Mutating an antibody Fv against acylphosphatase

The target was acylphosphatase: MYRQKAVVSGHVQGVGFRYATREKARELRLGGYARNLEDGRVDVLAEGDRSAVQALIAWLDKGPPHARVAHVEVAAMEQAETSIHNEFTTG

The starting Fv, with each chain numbered sequentially, was: VH: EVQLQQSGPELVKPGASVKVSCKASGYTFYIYNMYWVKQSHGKSLEWIGYINSFTDVTSYNQKFKGKATLTVDKSSSTAFMHLNSLTSEDSAVYYCARYDVLKKPYNMYWGQGTSVTVSS VL: DIVLTQSPASLAVSLGQRATISCKASQSLSWDGSFGINWYQQKPGQPPKLLIYATSKLASAIPARFSGSGSGTDFTLNIHPVQEEDAATYYCQQFESKPSTFGGGTKLEIK

Predicted complex (target, then binder):
């Protein structure tokens, strides 16, 4: 079980970013979430197979067509320290 | 404590290549991006790009595509920037940097800079 | 690319007075939030140092005499009271649109 957080900056709220991230995560069989932050960024947590988590994080750099991703900041996470997310949510 | 130690100054001829290193310590290298910034003498800063040390995905300023190549060596906790086909316009100080936005208040850690001088 | 225009290019301020530095963006930066711009201080021979992020928030260990404000296209860094160690060049940066870009810099001198 691998678990990683990413913070996505740019024009990423109000453009379907969280929905597209959820759909991508479900394709990759990942749990976690995508949440809007008060400062205009999107906070993403992904749990699952290591290669699948890497694929999602790599995909965030592009995002959906209507988003303009400026950068993806990867955040430190402890492995297997908290409960497992069985689904990927947008809230 | 977070430290970014860059390689020493380079004096090179036009047409040559140079590889600048940035060795990281004091944090888990693979979970943070490494940013690279150019500063020509007497001029402002230019963002070159970053590399995600976990995924190896790079994001470049279009101006530097083809000029700079960003890589990492996870086993040595070292990021690299390769500059090819050097001209006098590439003479600058180059910085690596790590932006820490995980916890507030935010901070940014910079290498000491690597001077690259291109002269005939 | 978003062009950031700083003014003035240089200024000289007496100890204890206020220094005001402007950064104007070629297009609006904060359309749906407060992400805005960063401010950096750079002294000769040193890397830049983050002062302000998200337009108005102090970076780690930065004294409160530094403050930032602004929205849309117009942003300001204030230093009050100015101290001798504040002699440096100051840069704004937008980190909201790719590529990230910097202003041309403002050199602050102490009279």

All structures here were modeled, so every effect on binding is a prediction rather than a measurement.

The first round changed heavy tyrosine 30 to threonine and heavy isoleucine 31 to asparagine, and predicted affinity rose. The original CDR-H1 residues had only grazed target Tyr2 and Val74, respectively. Heavy Thr30 remained peripheral, near target Gln4 and Val74, while heavy Asn31 settled against target Ala76. That contact may explain the gain, although the mutations were not tested separately. Both entered the template, the best design so far, on which the next round was built.

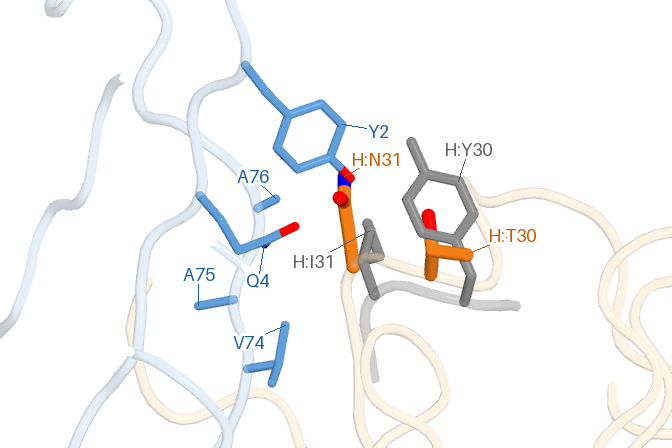
Heavy tyrosine 30 to threonine and isoleucine 31 to asparagine, with old side chains gray, new ones orange, and target Tyr2, Gln4, Val74 and Ala76 blue. Here and below, any dashes link polar atoms that lie close in one sampled model; the text goes by what most predictions agree on, which may be fewer bonds.

Round two combined heavy valine 57 to isoleucine with light proline 99 to isoleucine, and the pair was predicted to stabilize the complex. In CDR-H2, heavy Ile57 lay against the same target helix residues as the valine, Ala58 and Asp61, perhaps filling the space better with its extra carbon. Light position 99, in CDR-L3, had no lasting target contact before or after. Elsewhere, heavy Leu102 reached target Lys5 and the light Ser97 backbone hydrogen bonded to target His71, while heavy Tyr50 and light Phe35 let go of target Asp61 and Ser9, respectively. Neither mutation could be credited alone, and both were kept.

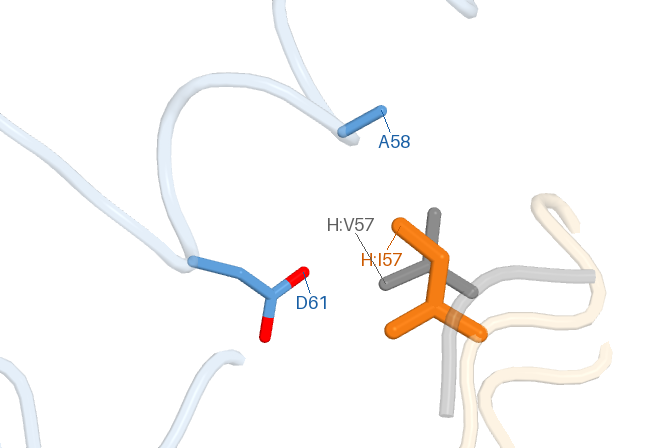
Heavy valine 57 to isoleucine beside target Ala58 and Asp61.

In round three, light serine 100 to tryptophan lowered predicted affinity. Neither side chain at this CDR-L3 position engaged the target steadily, but light Phe95 lost its packing and backbone hydrogen bond with target His71, and heavy Leu102 left target Lys5. The bulky indole may have disturbed its neighbors without adding a contact. The template was unchanged.

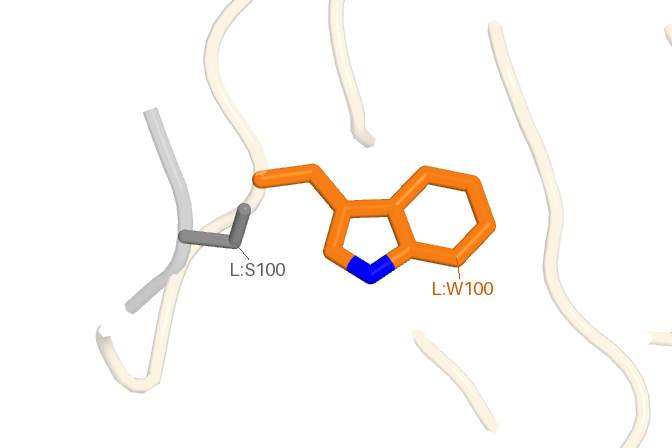
Light serine 100 to tryptophan, with no target residue near enough to draw.

Round four changed light phenylalanine 95 to arginine, and the variant was predicted to bind more tightly. This CDR-L3 residue gave up its packing against target His71, kept its backbone hydrogen bond there, and formed a salt bridge with target Glu73. Pairing with that strand carboxylate was apparently worth more than the aromatic contact. Light Arg95 joined the template.

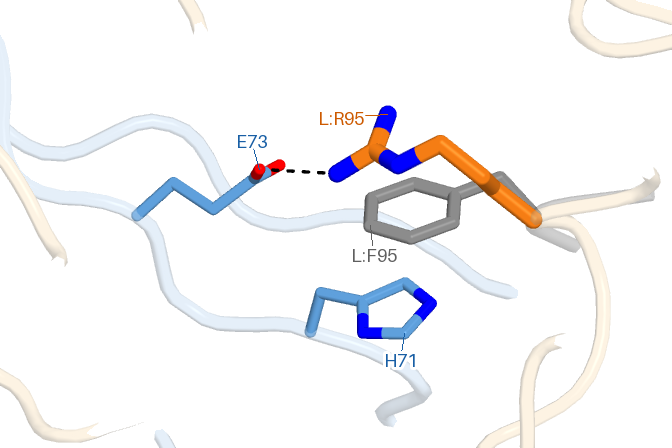
Light phenylalanine 95 to arginine with target His71 and Glu73.

With heavy phenylalanine 54 to aspartate, in round five, predicted affinity fell sharply. The CDR-H2 ring had nestled between a target strand and helix, touching Tyr2, Gln4, Val53, Gln54 and Ile57, with a backbone hydrogen bond to target Gln54. Aspartate retained only target Tyr2 from that set, adding a hydrogen bond to it and a salt bridge to target Arg50. Heavy Asn31 and Asn33 also lost hydrogen bonds to the target backbone. The new polar contacts seemed unable to replace the fit of the phenyl ring, so the template kept it.

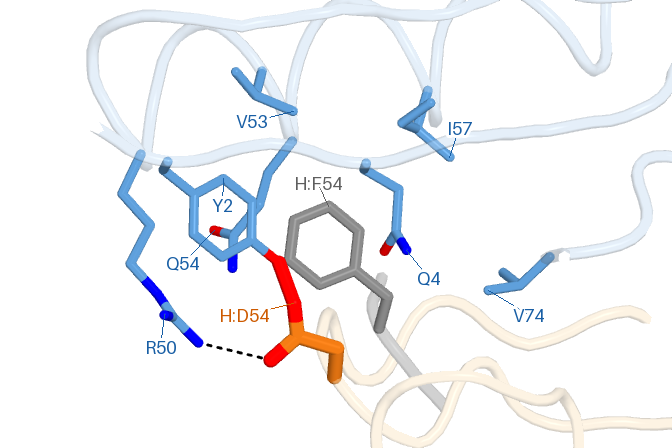
Heavy phenylalanine 54 to aspartate among target Tyr2, Gln4, Arg50, Val53, Gln54 and Ile57.

Round six paired heavy asparagine 31 to tyrosine with heavy tyrosine 50 to arginine, a combination predicted to be deleterious. Heavy Tyr31 preserved the main-chain hydrogen bond to target Ala75 and the contact with target Ala76. In CDR-H2, heavy Arg50 traded packing against target His71 and a hydrogen bond to the target Val72 backbone for a salt bridge with target Asp61. Heavy Asn33 and Asn52 also lost contacts along target Glu73 and Val74. A looser hold on this strand may have been the cost, though the blame could not be divided. Neither mutation was retained.

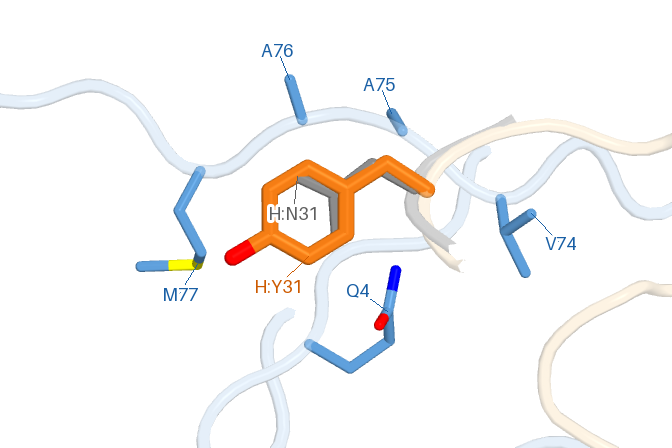
Heavy asparagine 31 to tyrosine near target Val74, Ala75 and Ala76.

Heavy phenylalanine 54 to tyrosine, in round seven, was predicted to destabilize the complex greatly. Tyrosine kept all of the phenylalanine's contacts, so those did not explain the penalty. Elsewhere, heavy Asn33 lost its hydrogen bond to target Val74, and heavy Tyr50 and Leu102 stopped packing against target His71 and Lys5, respectively. Accommodating the hydroxyl may have shifted the interface. The mutation was dropped.

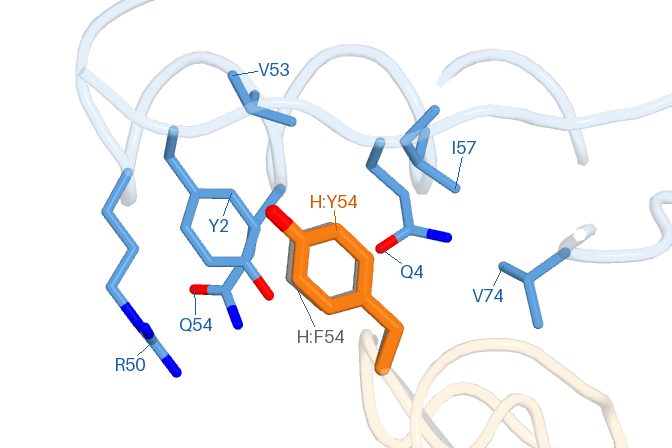
Heavy phenylalanine 54 to tyrosine among target Tyr2, Gln4, Val53, Gln54 and Ile57.

Round eight introduced heavy tyrosine 35 to lysine and light serine 97 to leucine, and predicted affinity was lower. In CDR-H1, the hydrogen bond from heavy Tyr35 to target Glu73 became a salt bridge. Light Leu97 kept the backbone bond to target His71, while light Phe35 moved from target Arg41 to His71. With light Arg95 already paired to target Glu73, a second cation may not have repaid its desolvation, but the leucine could also have been responsible. Both were discarded.

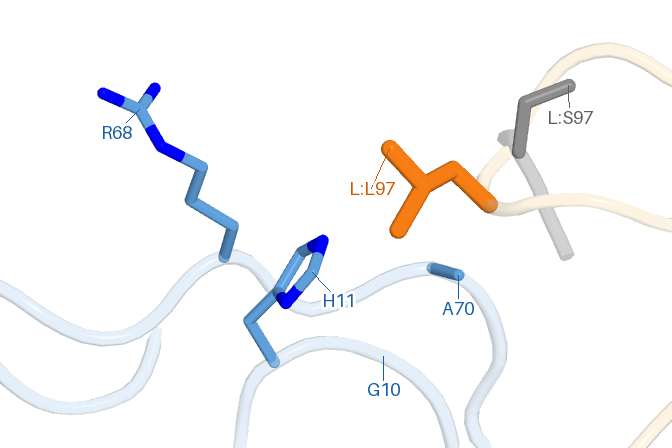
Light serine 97 to leucine near target Gly10, His11, Arg68 and Ala70.

In round nine, light lysine 98 to glutamate gave a variant predicted to bind far more weakly. The CDR-L3 lysine had merely brushed target Val69, Ala70 and His71, and the mutant could not be placed reliably on the target, leaving no contacts to interpret. Repulsion from acidic target residues such as Asp61 was one possibility. The lysine stayed.

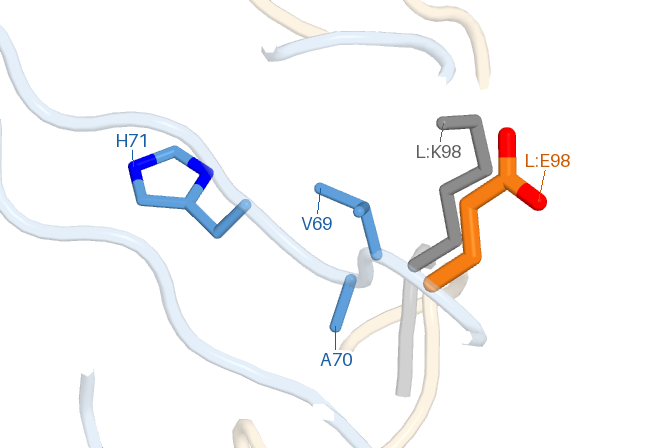
Light lysine 98 to glutamate beside target Val69, Ala70 and His71.

Round ten changed heavy asparagine 33 to serine and heavy tyrosine 50 to histidine, and predicted affinity fell steeply. Heavy Asn33 had hydrogen bonded to the target backbone at Val72 and Val74 and rested against Glu73, while heavy Tyr50 had engaged target His71 and Val72. Both shorter replacements scarcely reached the strand. Losing these contacts together probably explained the drop, and neither mutation was kept.

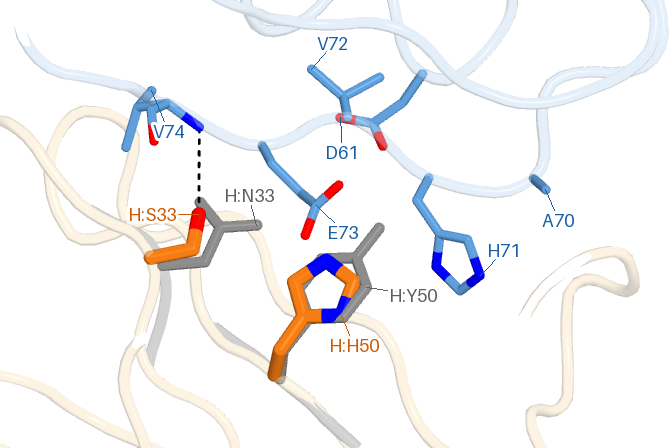
Heavy asparagine 33 to serine and tyrosine 50 to histidine along target His71, Val72, Glu73 and Val74.

Heavy phenylalanine 54 to serine, in round eleven, was predicted to be strongly deleterious. Serine only skimmed target Tyr2, Arg50 and Gln54, and heavy Asn33 and Thr55 lost contacts too. Taken with aspartate and tyrosine, this suggested a site suited to a nonpolar ring of just phenylalanine's size. The template stood.

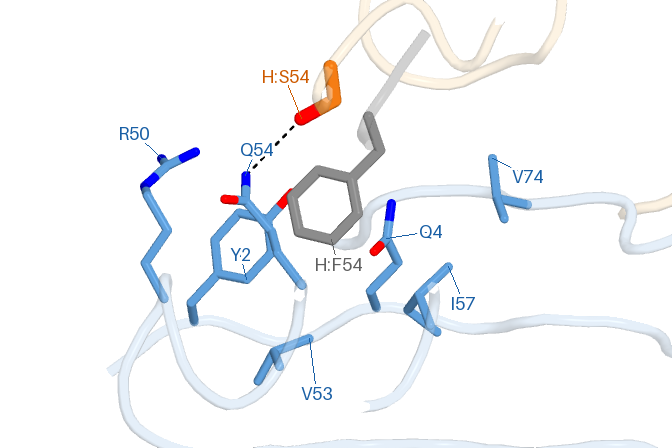
Heavy phenylalanine 54 to serine among target Tyr2, Arg50, Val53, Gln54 and Ile57.

In round twelve, heavy asparagine 52 to aspartate left predicted affinity much lower. The CDR-H2 asparagine had leaned on target Val74, whereas aspartate made only glancing contact with target Ile57 and Val74, and heavy Thr55 lost target Ala58. Since the two side chains are nearly the same shape, the likely cost was placing a charge beside hydrophobic residues. The asparagine remained.

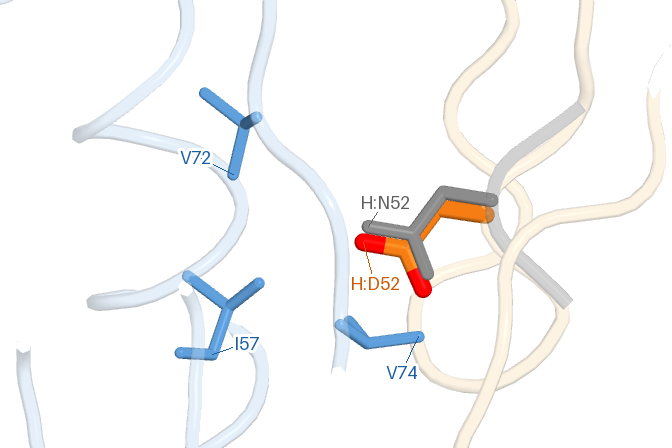
Heavy asparagine 52 to aspartate near target Ile57, Val72 and Val74.

Round thirteen combined heavy tyrosine 32 to glutamate with heavy phenylalanine 54 to tyrosine, and the pair was predicted to destabilize the complex severely. Heavy Tyr32, in CDR-H1, had covered target Ala76, but the variant gave no dependable binding geometry for comparison. Heavy Tyr54 had already been very costly alone, so the glutamate's share was unknown. Both were left out.

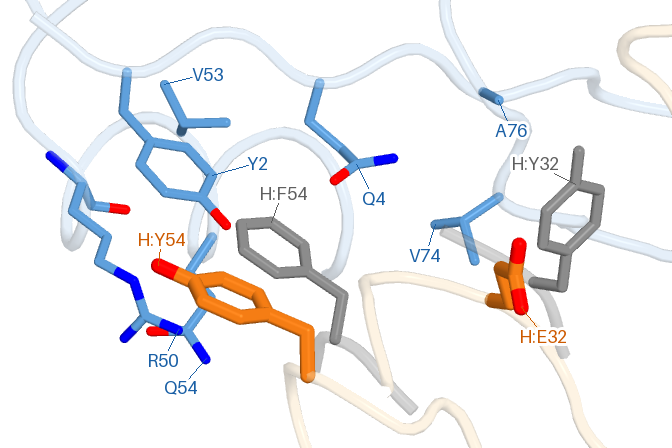
Heavy tyrosine 32 to glutamate and phenylalanine 54 to tyrosine, laid onto the template's pose near target Tyr2, Gln4, Gln54 and Ala76.

Heavy tyrosine 50 to aspartate, in round fourteen, was predicted to be roughly neutral. A hydrogen bond to target His71 replaced the ring's packing there and its bond to the target Val72 backbone. The tyrosine thus appeared replaceable, hinting that heavy Asn33 mattered more in round ten, though histidine need not behave like aspartate. The template kept heavy Tyr50.

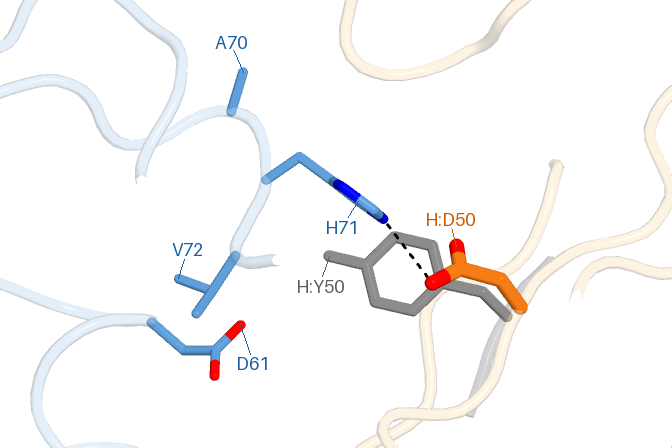
Heavy tyrosine 50 to aspartate with target Asp61, Ala70, His71 and Val72.

Round fifteen returned to light serine 100 to tryptophan, and the mutation was predicted to be beneficial. Where serine had made no stable contact, the indole hydrogen bonded to target His71 and lay against both His71 and Glu73. Heavy Tyr50 and the light Lys98 backbone gained hydrogen bonds to target His71 as light Arg95 lost its own, and light Lys98 also bonded to the target Ala70 backbone. The template differed from that of round three only by light Arg95, so replacing light Phe95 had presumably given the indole room or a better orientation. Light Trp100 was kept.

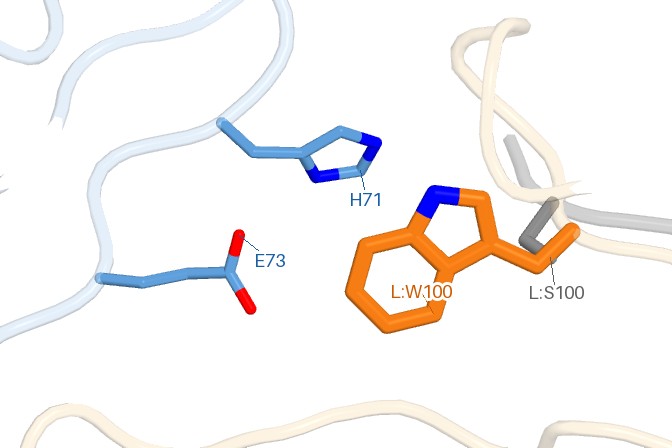
Light serine 100 to tryptophan with target His71 and Glu73.

The best design carried heavy Thr30, Asn31 and Ile57 with light Arg95, Ile99 and Trp100. Its interface was modeled with confidence, and its predicted affinity was far higher than at the start. Its sequence was: VH: EVQLQQSGPELVKPGASVKVSCKASGYTFTNYNMYWVKQSHGKSLEWIGYINSFTDITSYNQKFKGKATLTVDKSSSTAFMHLNSLTSEDSAVYYCARYDVLKKPYNMYWGQGTSVTVSS VL: DIVLTQSPASLAVSLGQRATISCKASQSLSWDGSFGINWYQQKPGQPPKLLIYATSKLASAIPARFSGSGSGTDFTLNIHPVQEEDAATYYCQQRESKIWTFGGGTKLEIK

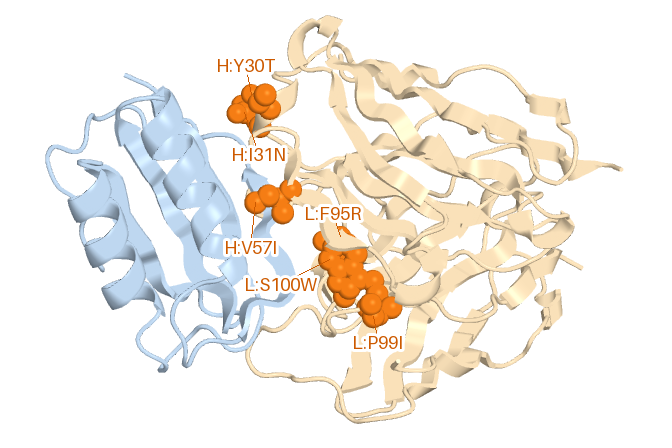
The whole final complex, with the target pale blue, the Fv pale orange and side chains that differ from the start as orange spheres.

Overall, the predictions favored a binder that gripped the target from His71 to Ala76 while covering the neighboring helix. At the helix, they favored phenylalanine at heavy 54, where aspartate, serine and even tyrosine were very costly, with isoleucine at heavy 57 as half of a beneficial pair. Along the strand, they favored a neutral amide at heavy 52 and probably at heavy 33, with heavy Asn31 and Tyr32 against target Ala76. Target His71 and Glu73 were best served by arginine at light 95 together with tryptophan at light 100, alongside heavy Tyr35, while heavy 50 accepted tyrosine or aspartate. The predictions argued against acidic residues at heavy 52, heavy 54 and light 98, against gaining salt bridges at the expense of existing packing and backbone hydrogen bonds, and against light Trp100 while light 95 was still phenylalanine.